Engineer: The target is a MoaD/ThiS family protein from Thermoprotei: MRLELITPTTGRVVKEVVLKGTVKLSDVVDAVFNELGVKMRYSDLEPYYLVVINGKQLEEGVRWDIIYLDDDDYVVIIPFASGG

The starting nanobody, numbered sequentially like the target, is: QLQLQESGPGLVKPSETLSLTCTVSGGSISSGYNVWGWIRQPPGKGLEWIGHIISSGIADYNPSLENRVTISVDTSKNQFSLKLSSVTAADTAVYYCARILGVSDDEPYIGYRGQGTLVTVSS

Co-folded model of the target and the binder:
């Protein structure tokens, strides 16, 4: 799968992540942060970021530990547009 | 408009298996990134997350129940189901099927749910 995220700490990051079966978005994000050596967890982003999967925005309020991904998914994690 | 409806027996004997079915209408159980789950509310208590499943059959369960619970999905019938084995009086509750948006400390966050069905465990 492909993960794209944009944070003030990391800037824009695009990672190819090979999944064996179905994996939770929370675990993918945490694995990417660990690989980058960044002291962050998915929960640091979750309240402030939107999730777009395969070009379609996921509805608000869905927690990332119940978002199940397969190896062909493309996920974009972007900050809310407003200064909040 | 998504609608969820519980069905199954309202009375179960101790030590037997509680079995419920949720029928989804107004949309496909396989559509999007939906997570389908079972929750319950014992009399005078808060909601308890039992478990949830996605249309591919991958399930996750409340650790306090996981050795007694099975959740299954039948995409051809647009249904998912609950089996809770070895029931006791403590399993008496209103049972809801729901679209799950999150779980925190085994507490469910629910986007959509059925009307609920009372299941009484009585000796």
């Amino acid at each position: 799968m492909r993960l794209e995220l944009i944070t003030p700490t990391t800037g824009r990051v695009v990672k190819e992540v090979v999944l064996k079966g179905t994996v939770k978005l929370s675990d993918v994000v945490d694995a990417v942060f660990n690989e980058l050596g960044v002291k962050m967890r998915y929960s640091d982003l979750e309240p402030y970021y939107l999730v777009v999967i395969n070009g379609k925005q996921l509805e608000e309020g869905v927690r990332w530990d119940i978002i199940y991904l397969d190896d062909d998914d493309y996920v974009v994690i972007i900050p809310f547009a407003s200064g909040g | 408009q998504l609608q969820l409806q519980e069905s199954g027996p309202g009375l179960v004997k101790p030590s037997e298996t509680l079995s419920l079915t949720c029928t989804v209408s107004g949309g496909s159980i396989s559509s999007g990134y939906n997570v389908w789950g079972w929750i319950r509310q014992p009399p005078g208590k808060g909601l308890e997350w039992i478990g949830h499943i996605i249309s591919s059959g991958i399930a996750d369960y409340n650790p306090s129940l996981e050795n007694r619970v099975t959740i299954s999905v039948d995409t051809s019938k647009n249904q998912f189901s609950l089996k809770l084995s070895s029931v006791t009086a403590a399993d008496t509750a209103v049972y809801y099927c729901a679209r799950i948006l999150g779980v925190s400390d085994d507490e469910p966050y629910i986007g959509y749910r059925g009307q609920g069905t009372l299941v009484t465990v009585s000796s």

Analyst: All structures and binding outcomes here are computed, not measured.

Engineer: What does I54V+D60T+Y109W do, across CDR2 and CDR3?

Analyst: Computed binding goes down sharply. In the starting binder, Ile54 rests against target Tyr68, Asp60 forms a salt bridge with target Lys24, and Tyr109 has no stable partner. The candidate cannot be placed reliably, so no single replacement takes the blame.

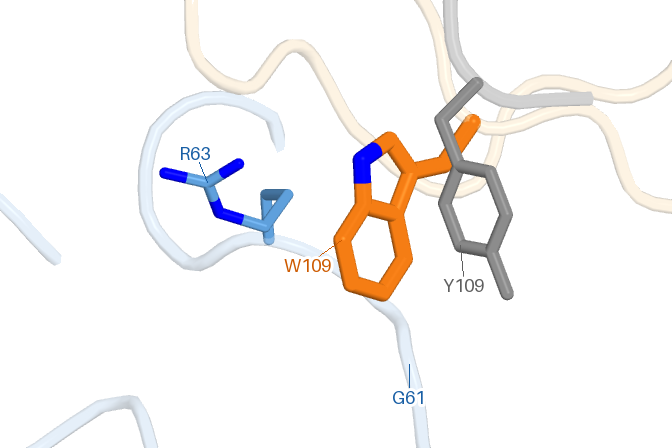
Y109W overlaid on the earlier pose near target Gly61 and Arg63, with the old side chain gray, the new one orange and target residues blue. Only one of the repeated predictions is pictured each time, with dashes for its possible hydrogen bonds; the discussion ignores those that don't recur across predictions.

Engineer: And D105R, in CDR3?

Analyst: It is predicted to bind far worse. Binder Asp105 has no lasting contact to lose, and the arginine version has no dependable pose, so contacts don't explain the cost of reversing this charge.

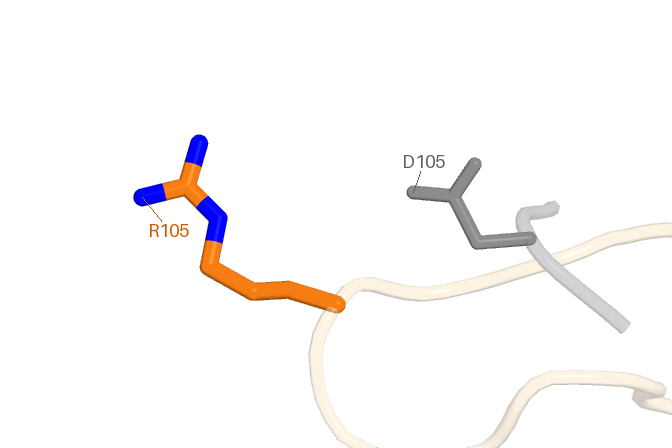
D105R overlaid on the earlier pose, with no target residue close enough to draw.

Engineer: How about D60R+S104I+Y109M?

Analyst: It ranks much lower, with no clear placement. Binder Ser104 and Tyr109 have no steady partners, but Asp60 pairs with target Lys24. Arginine there might repel that lysine, though its effect isn't isolated.

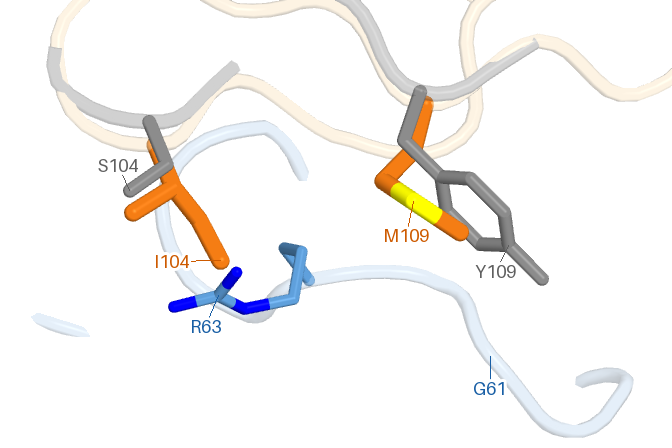
Y109M and S104I overlaid on the earlier pose near target Gly61 and Arg63.

Engineer: What happens with Y33R, in CDR1?

Analyst: Computed binding is about level, so the start remains the running best. Both side chains lie against target Ile53. Tyrosine hydrogen-bonds to target Asn54 and Asp73, while arginine makes a salt bridge to Asp73 and bonds to the target's Tyr68 backbone, apparently an even trade.

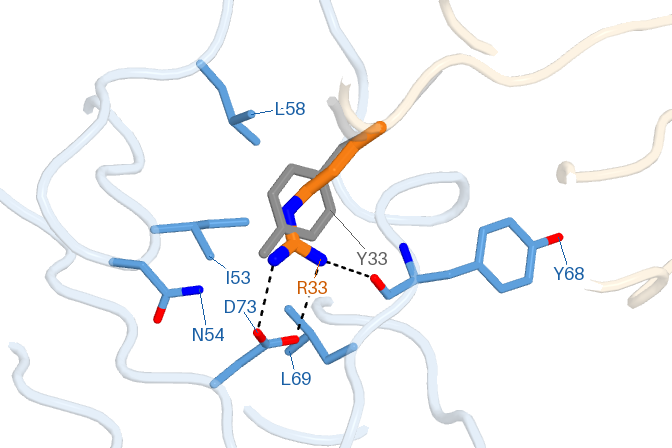
Y33R among target Ile53, Asn54, Tyr68 and Asp73.

Engineer: What about D105G+Y109H, both in CDR3?

Analyst: The modelled interaction gets stronger, making this the running best. Neither position holds the target steadily before or after, so contacts leave the gain unexplained. Glycine may let the loop bend more easily, but either replacement could be responsible.

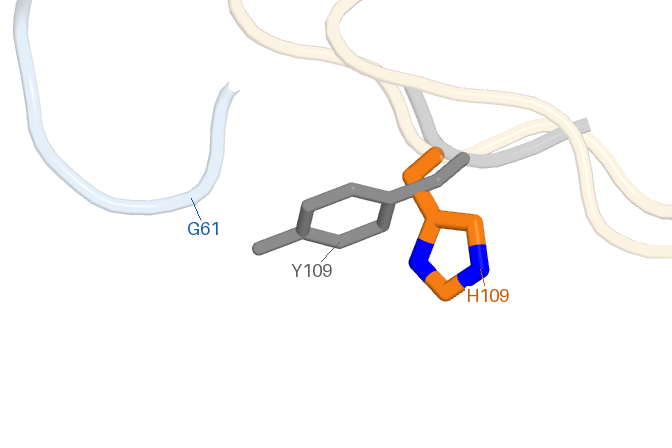
Y109H near target Gly61.

Engineer: On that background, how does V35I+I58L+D60S fare?

Analyst: Predicted binding is far worse, and the pose is uncertain. In the starting complex, binder Val35 meets target Ile66 and Tyr68, and binder Ile58 meets target Thr22 and Tyr68. Reshaping both hydrophobic side chains while removing the binder's Asp60 charge may spoil the fit.

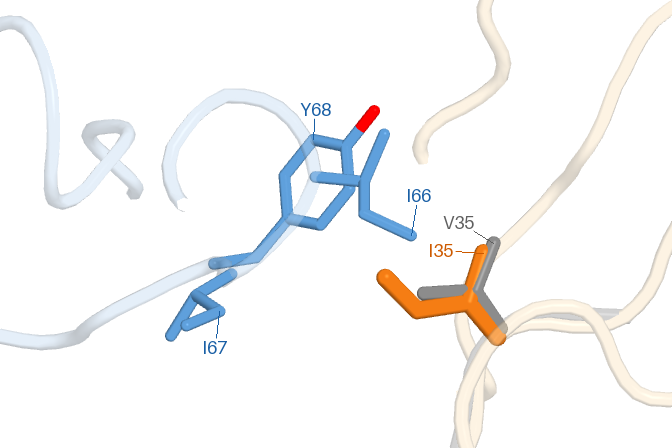
V35I overlaid on the earlier pose beside target Ile66, Ile67 and Tyr68.

Engineer: And H109E alone?

Analyst: Computed binding goes up, and this becomes the running best. Where histidine has no regular partner, glutamate forms a salt bridge with target Arg63, a likely source of the gain. The pose also shifts. Binder Ser30 gains a backbone hydrogen bond to target Lys56. Binder Tyr33 leaves target Asn54 and Asp73, settles against target Lys56 and pairs backbone to backbone with target Gln57.

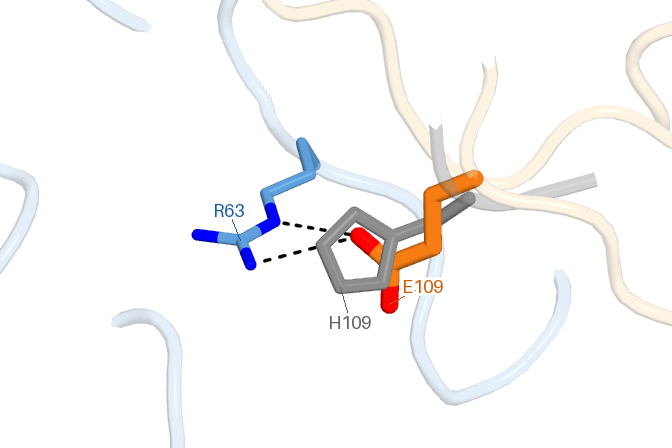
H109E beside target Arg63.

Engineer: What does S30R+Y33D+N34V do in CDR1?

Analyst: It ranks far lower and has no trustworthy pose. In the running best, binder Tyr33 lies against target Ile53, Lys56, Leu58 and Ile67, a mostly hydrophobic patch that probably suits a short, charged aspartate poorly. The binder's Ser30 bond and Asn34's light touch on target Glu59 could also be disturbed.

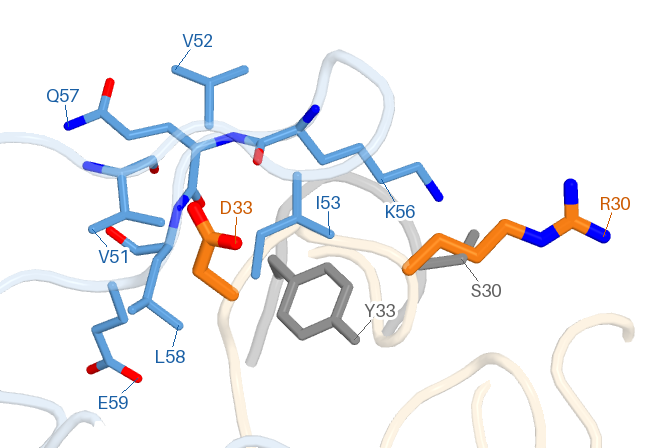
Y33D and S30R overlaid on the earlier pose near target Ile53, Lys56, Gln57 and Leu58.

Engineer: How about G32P+N34T+G102P?

Analyst: The modelled interaction gets much weaker, and the placement is doubtful. Binder Gly32 only grazes target Lys56 and Gln57, as binder Asn34 does target Glu59, and binder Gly102 does target Arg63 and Ile66. Proline restricts the backbone and lacks an amide hydrogen, so the loops may lose shapes that glycine allows.

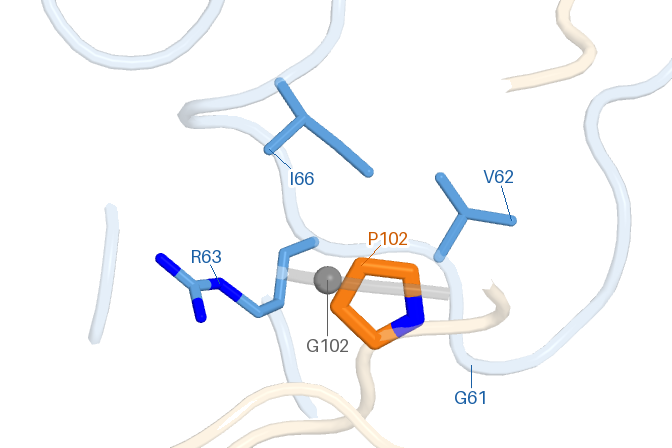
G102P near target Gly61, Val62, Arg63 and Ile66.

Engineer: And L101V, in CDR3?

Analyst: Computed binding drops steeply. Valine keeps leucine's contact with target Val62 and its backbone hydrogen bond with target Arg63, but no longer covers target Gly61. Leucine's extra reach seems to matter.

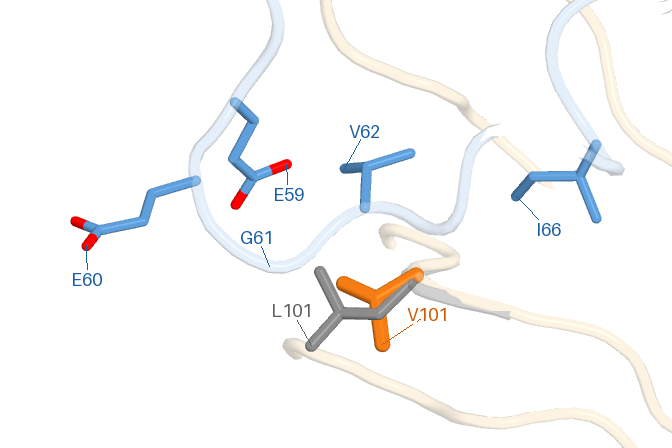
L101V beside target Gly61 and Val62.

Engineer: What comes of Y33D+I54V+E109Y?

Analyst: This candidate is predicted to bind much worse, with no settled pose. It removes the binder's Tyr33 ring from the patch around target Ile53 and the charge that pairs with target Arg63. Either loss could hurt, whereas binder Ile54 by now only brushes target Ile67 and Tyr68.

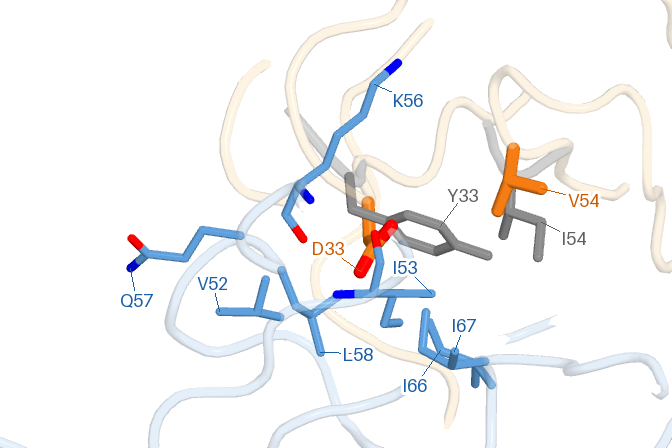
Y33D and I54V overlaid on the earlier pose near target Ile53, Lys56, Leu58 and Ile67.

Engineer: What about R99K, in CDR3?

Analyst: It ranks far lower. Lysine preserves the salt bridge with target Glu59 but loses arginine's packing against it, and binder Tyr33 loses its backbone bond to that same glutamate. Arginine's broad, flat end may provide a fit that charge alone cannot.

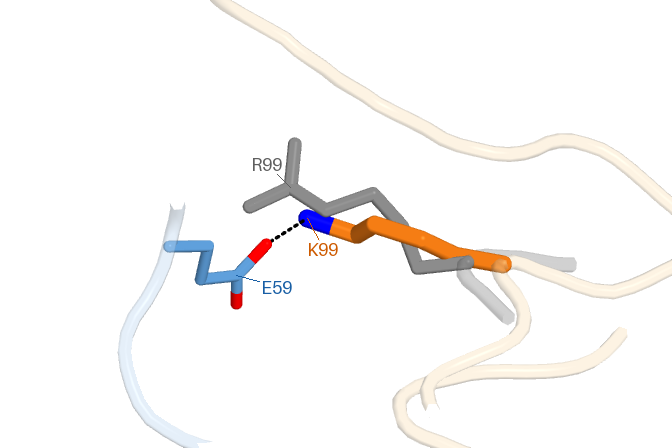
R99K beside target Glu59.

Engineer: And R99K+E109D together?

Analyst: Again the modelled interaction is much weaker than the running best's. Lysine still pairs with target Glu59, but aspartate, one carbon shorter than glutamate, loses the bridge to target Arg63 and just skims target Gly61. Binder Ser30 and Tyr33 also lose their hold on target Lys56, and the backbone bond to target Gln57 goes.

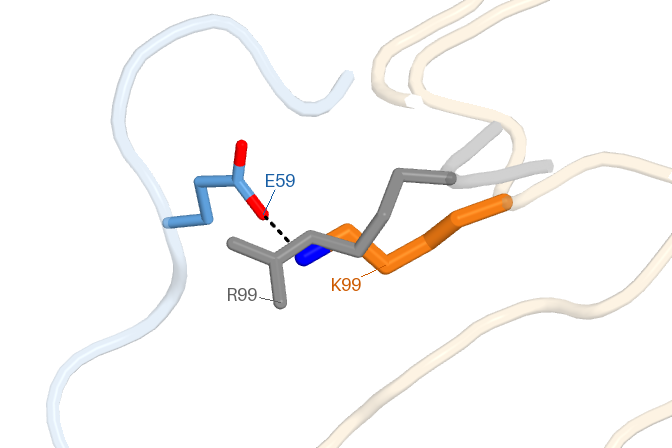
R99K, from R99K+E109D, beside target Glu59.

Engineer: How does G32D do?

Analyst: Computed binding goes down. Aspartate turns a faint contact with target Lys56 into packing and a salt bridge, but the binder shifts. Its Tyr33 regains bonds to target Asn54 and Asp73, and its Val35 meets target Tyr68. Meanwhile, its Ser30 bond and Tyr33 packing at target Lys56 disappear, along with the backbone bond to target Gln57. Those losses seem to outweigh the gains.

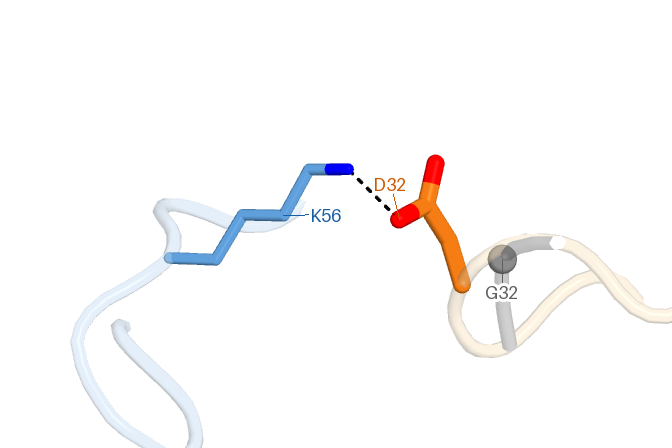
G32D beside target Lys56, with the old binder overlaid on the new pose.

Engineer: What about D60A+G102L+Y112G?

Analyst: It is predicted to bind far worse and cannot be positioned with confidence. Binder Asp60 now leans on target Tyr68 and hydrogen-bonds to it, a bond alanine's side chain cannot make. Leucine might crowd target Arg63 and Ile66, and binder Tyr112, though without a steady target contact, might support CDR3.

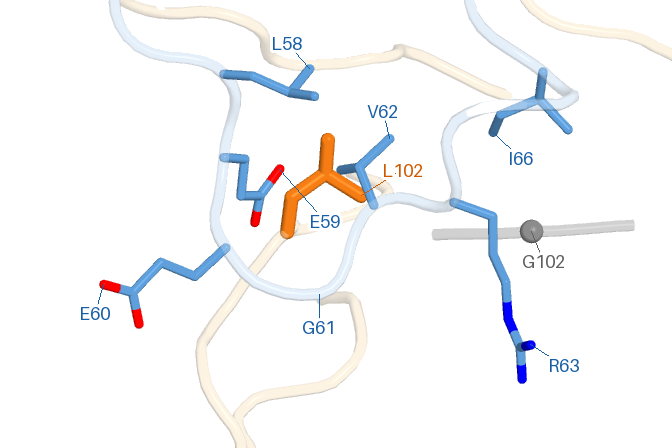
G102L overlaid on the earlier pose near target Val62, Arg63 and Ile66.

Engineer: And V35W?

Analyst: Computed binding falls a long way, leaving no reliable pose. Binder Val35 sits against target Ile66, where tryptophan's double ring probably has too little room.

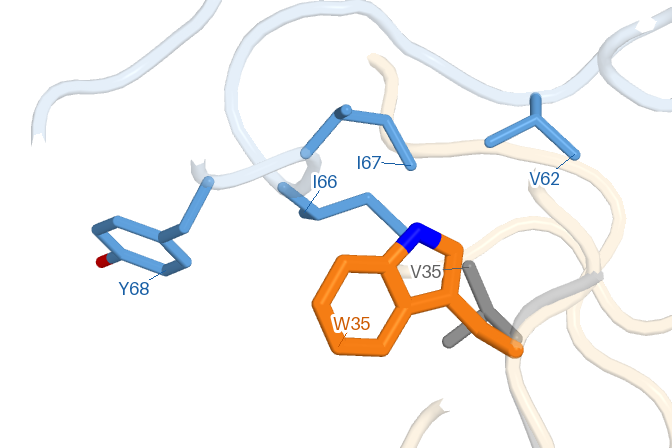
V35W overlaid on the earlier pose near target Val62, Ile66, Ile67 and Tyr68.

Engineer: How does S30G+R99E+Y112F compare?

Analyst: It ranks lower. Glycine keeps the backbone bond to target Lys56, and binder position 112 still has no stable partner. Glutamate replaces the salt bridge to target Glu59 with a nearby like charge, a plausible penalty. Binder Asn34 gains a hydrogen bond to that target residue, but the contacts don't settle why the drop is smaller than with R99K.

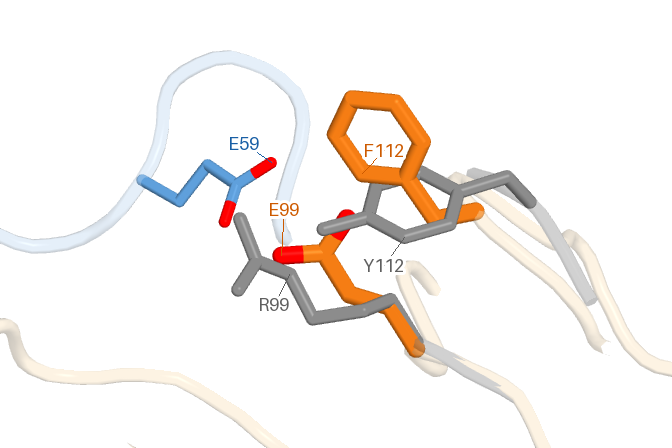
R99E and Y112F with target Glu59.

Engineer: What does Y33I+N34F+I54L give?

Analyst: It is predicted to bind better and becomes the running best. Binder Ile33 keeps the backbone bonds to target Gln57 and Glu59 and the packing on target Ile53, Lys56 and Leu58, while trading target Ile67 for Gln57. Binder Phe34 lies against target Glu59, which asparagine hardly reaches. Binder Leu54, like isoleucine, only brushes target Ile67 and Tyr68. Closer CDR1 packing may explain the gain, but no replacement is isolated.

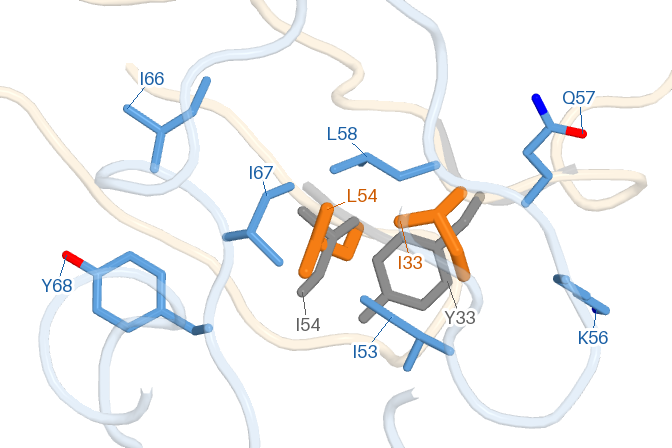
Y33I and I54L near target Ile53, Lys56, Gln57, Leu58, Ile67 and Tyr68.

Engineer: And V103M, in CDR3?

Analyst: Computed binding is essentially unchanged, so valine stays. Both side chains rest on target Ile66, and with methionine, binder Leu101 loses its packing on target Gly61.

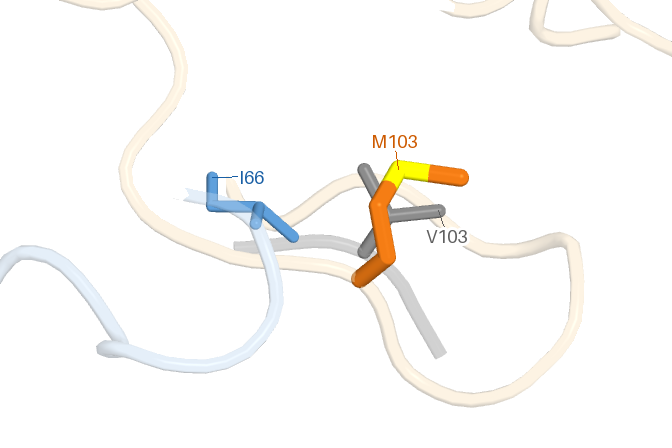
V103M beside target Ile66.

Engineer: Which design ranks highest overall?

Analyst: The one carrying Y33I+N34F+I54L+D105G+Y109E. It is predicted to bind far better than the start, with a confidently modelled interface: QLQLQESGPGLVKPSETLSLTCTVSGGSISSGIFVWGWIRQPPGKGLEWIGHILSSGIADYNPSLENRVTISVDTSKNQFSLKLSSVTAADTAVYYCARILGVSGDEPEIGYRGQGTLVTVSS

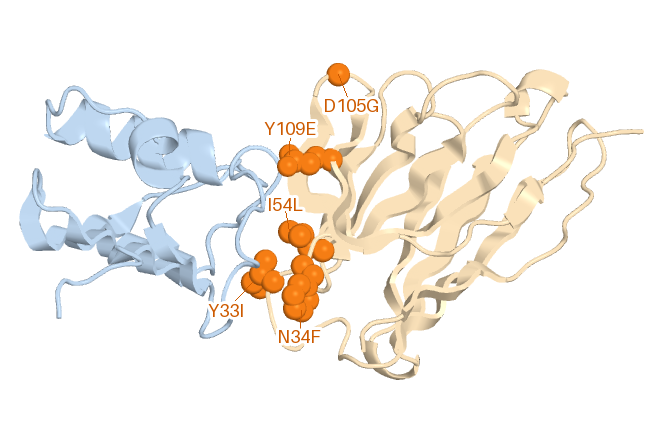
The final complex, with the target pale blue, the binder pale orange and side chains that differ from the start as orange spheres.

Engineer: What does this target want from a binder?

Analyst: The predictions favor two salt bridges made by long side chains: binder Arg99 to target Glu59, and binder Glu109 to target Arg63. In CDR1, they favor backbone bonds to target Lys56, Gln57 and Glu59, together with hydrophobic binder residues, Ile33 over target Ile53 and Leu58, and Phe34 against target Glu59.

Binder Leu101 covers target Gly61 and Val62 and bonds to the target's Arg63 backbone. The binder's Val35, His52 and Val103 surround target Ile66, while its Ile58 and Asp60 hold target Tyr68.

On the binder, the predictions argue against tryptophan at 35, valine at 101, lysine at 99, aspartate at 32 and arginine at 105. Aspartate at 33, prolines at 32 and 102, and losing Asp60 also look unfavorable, though they appear only alongside other replacements.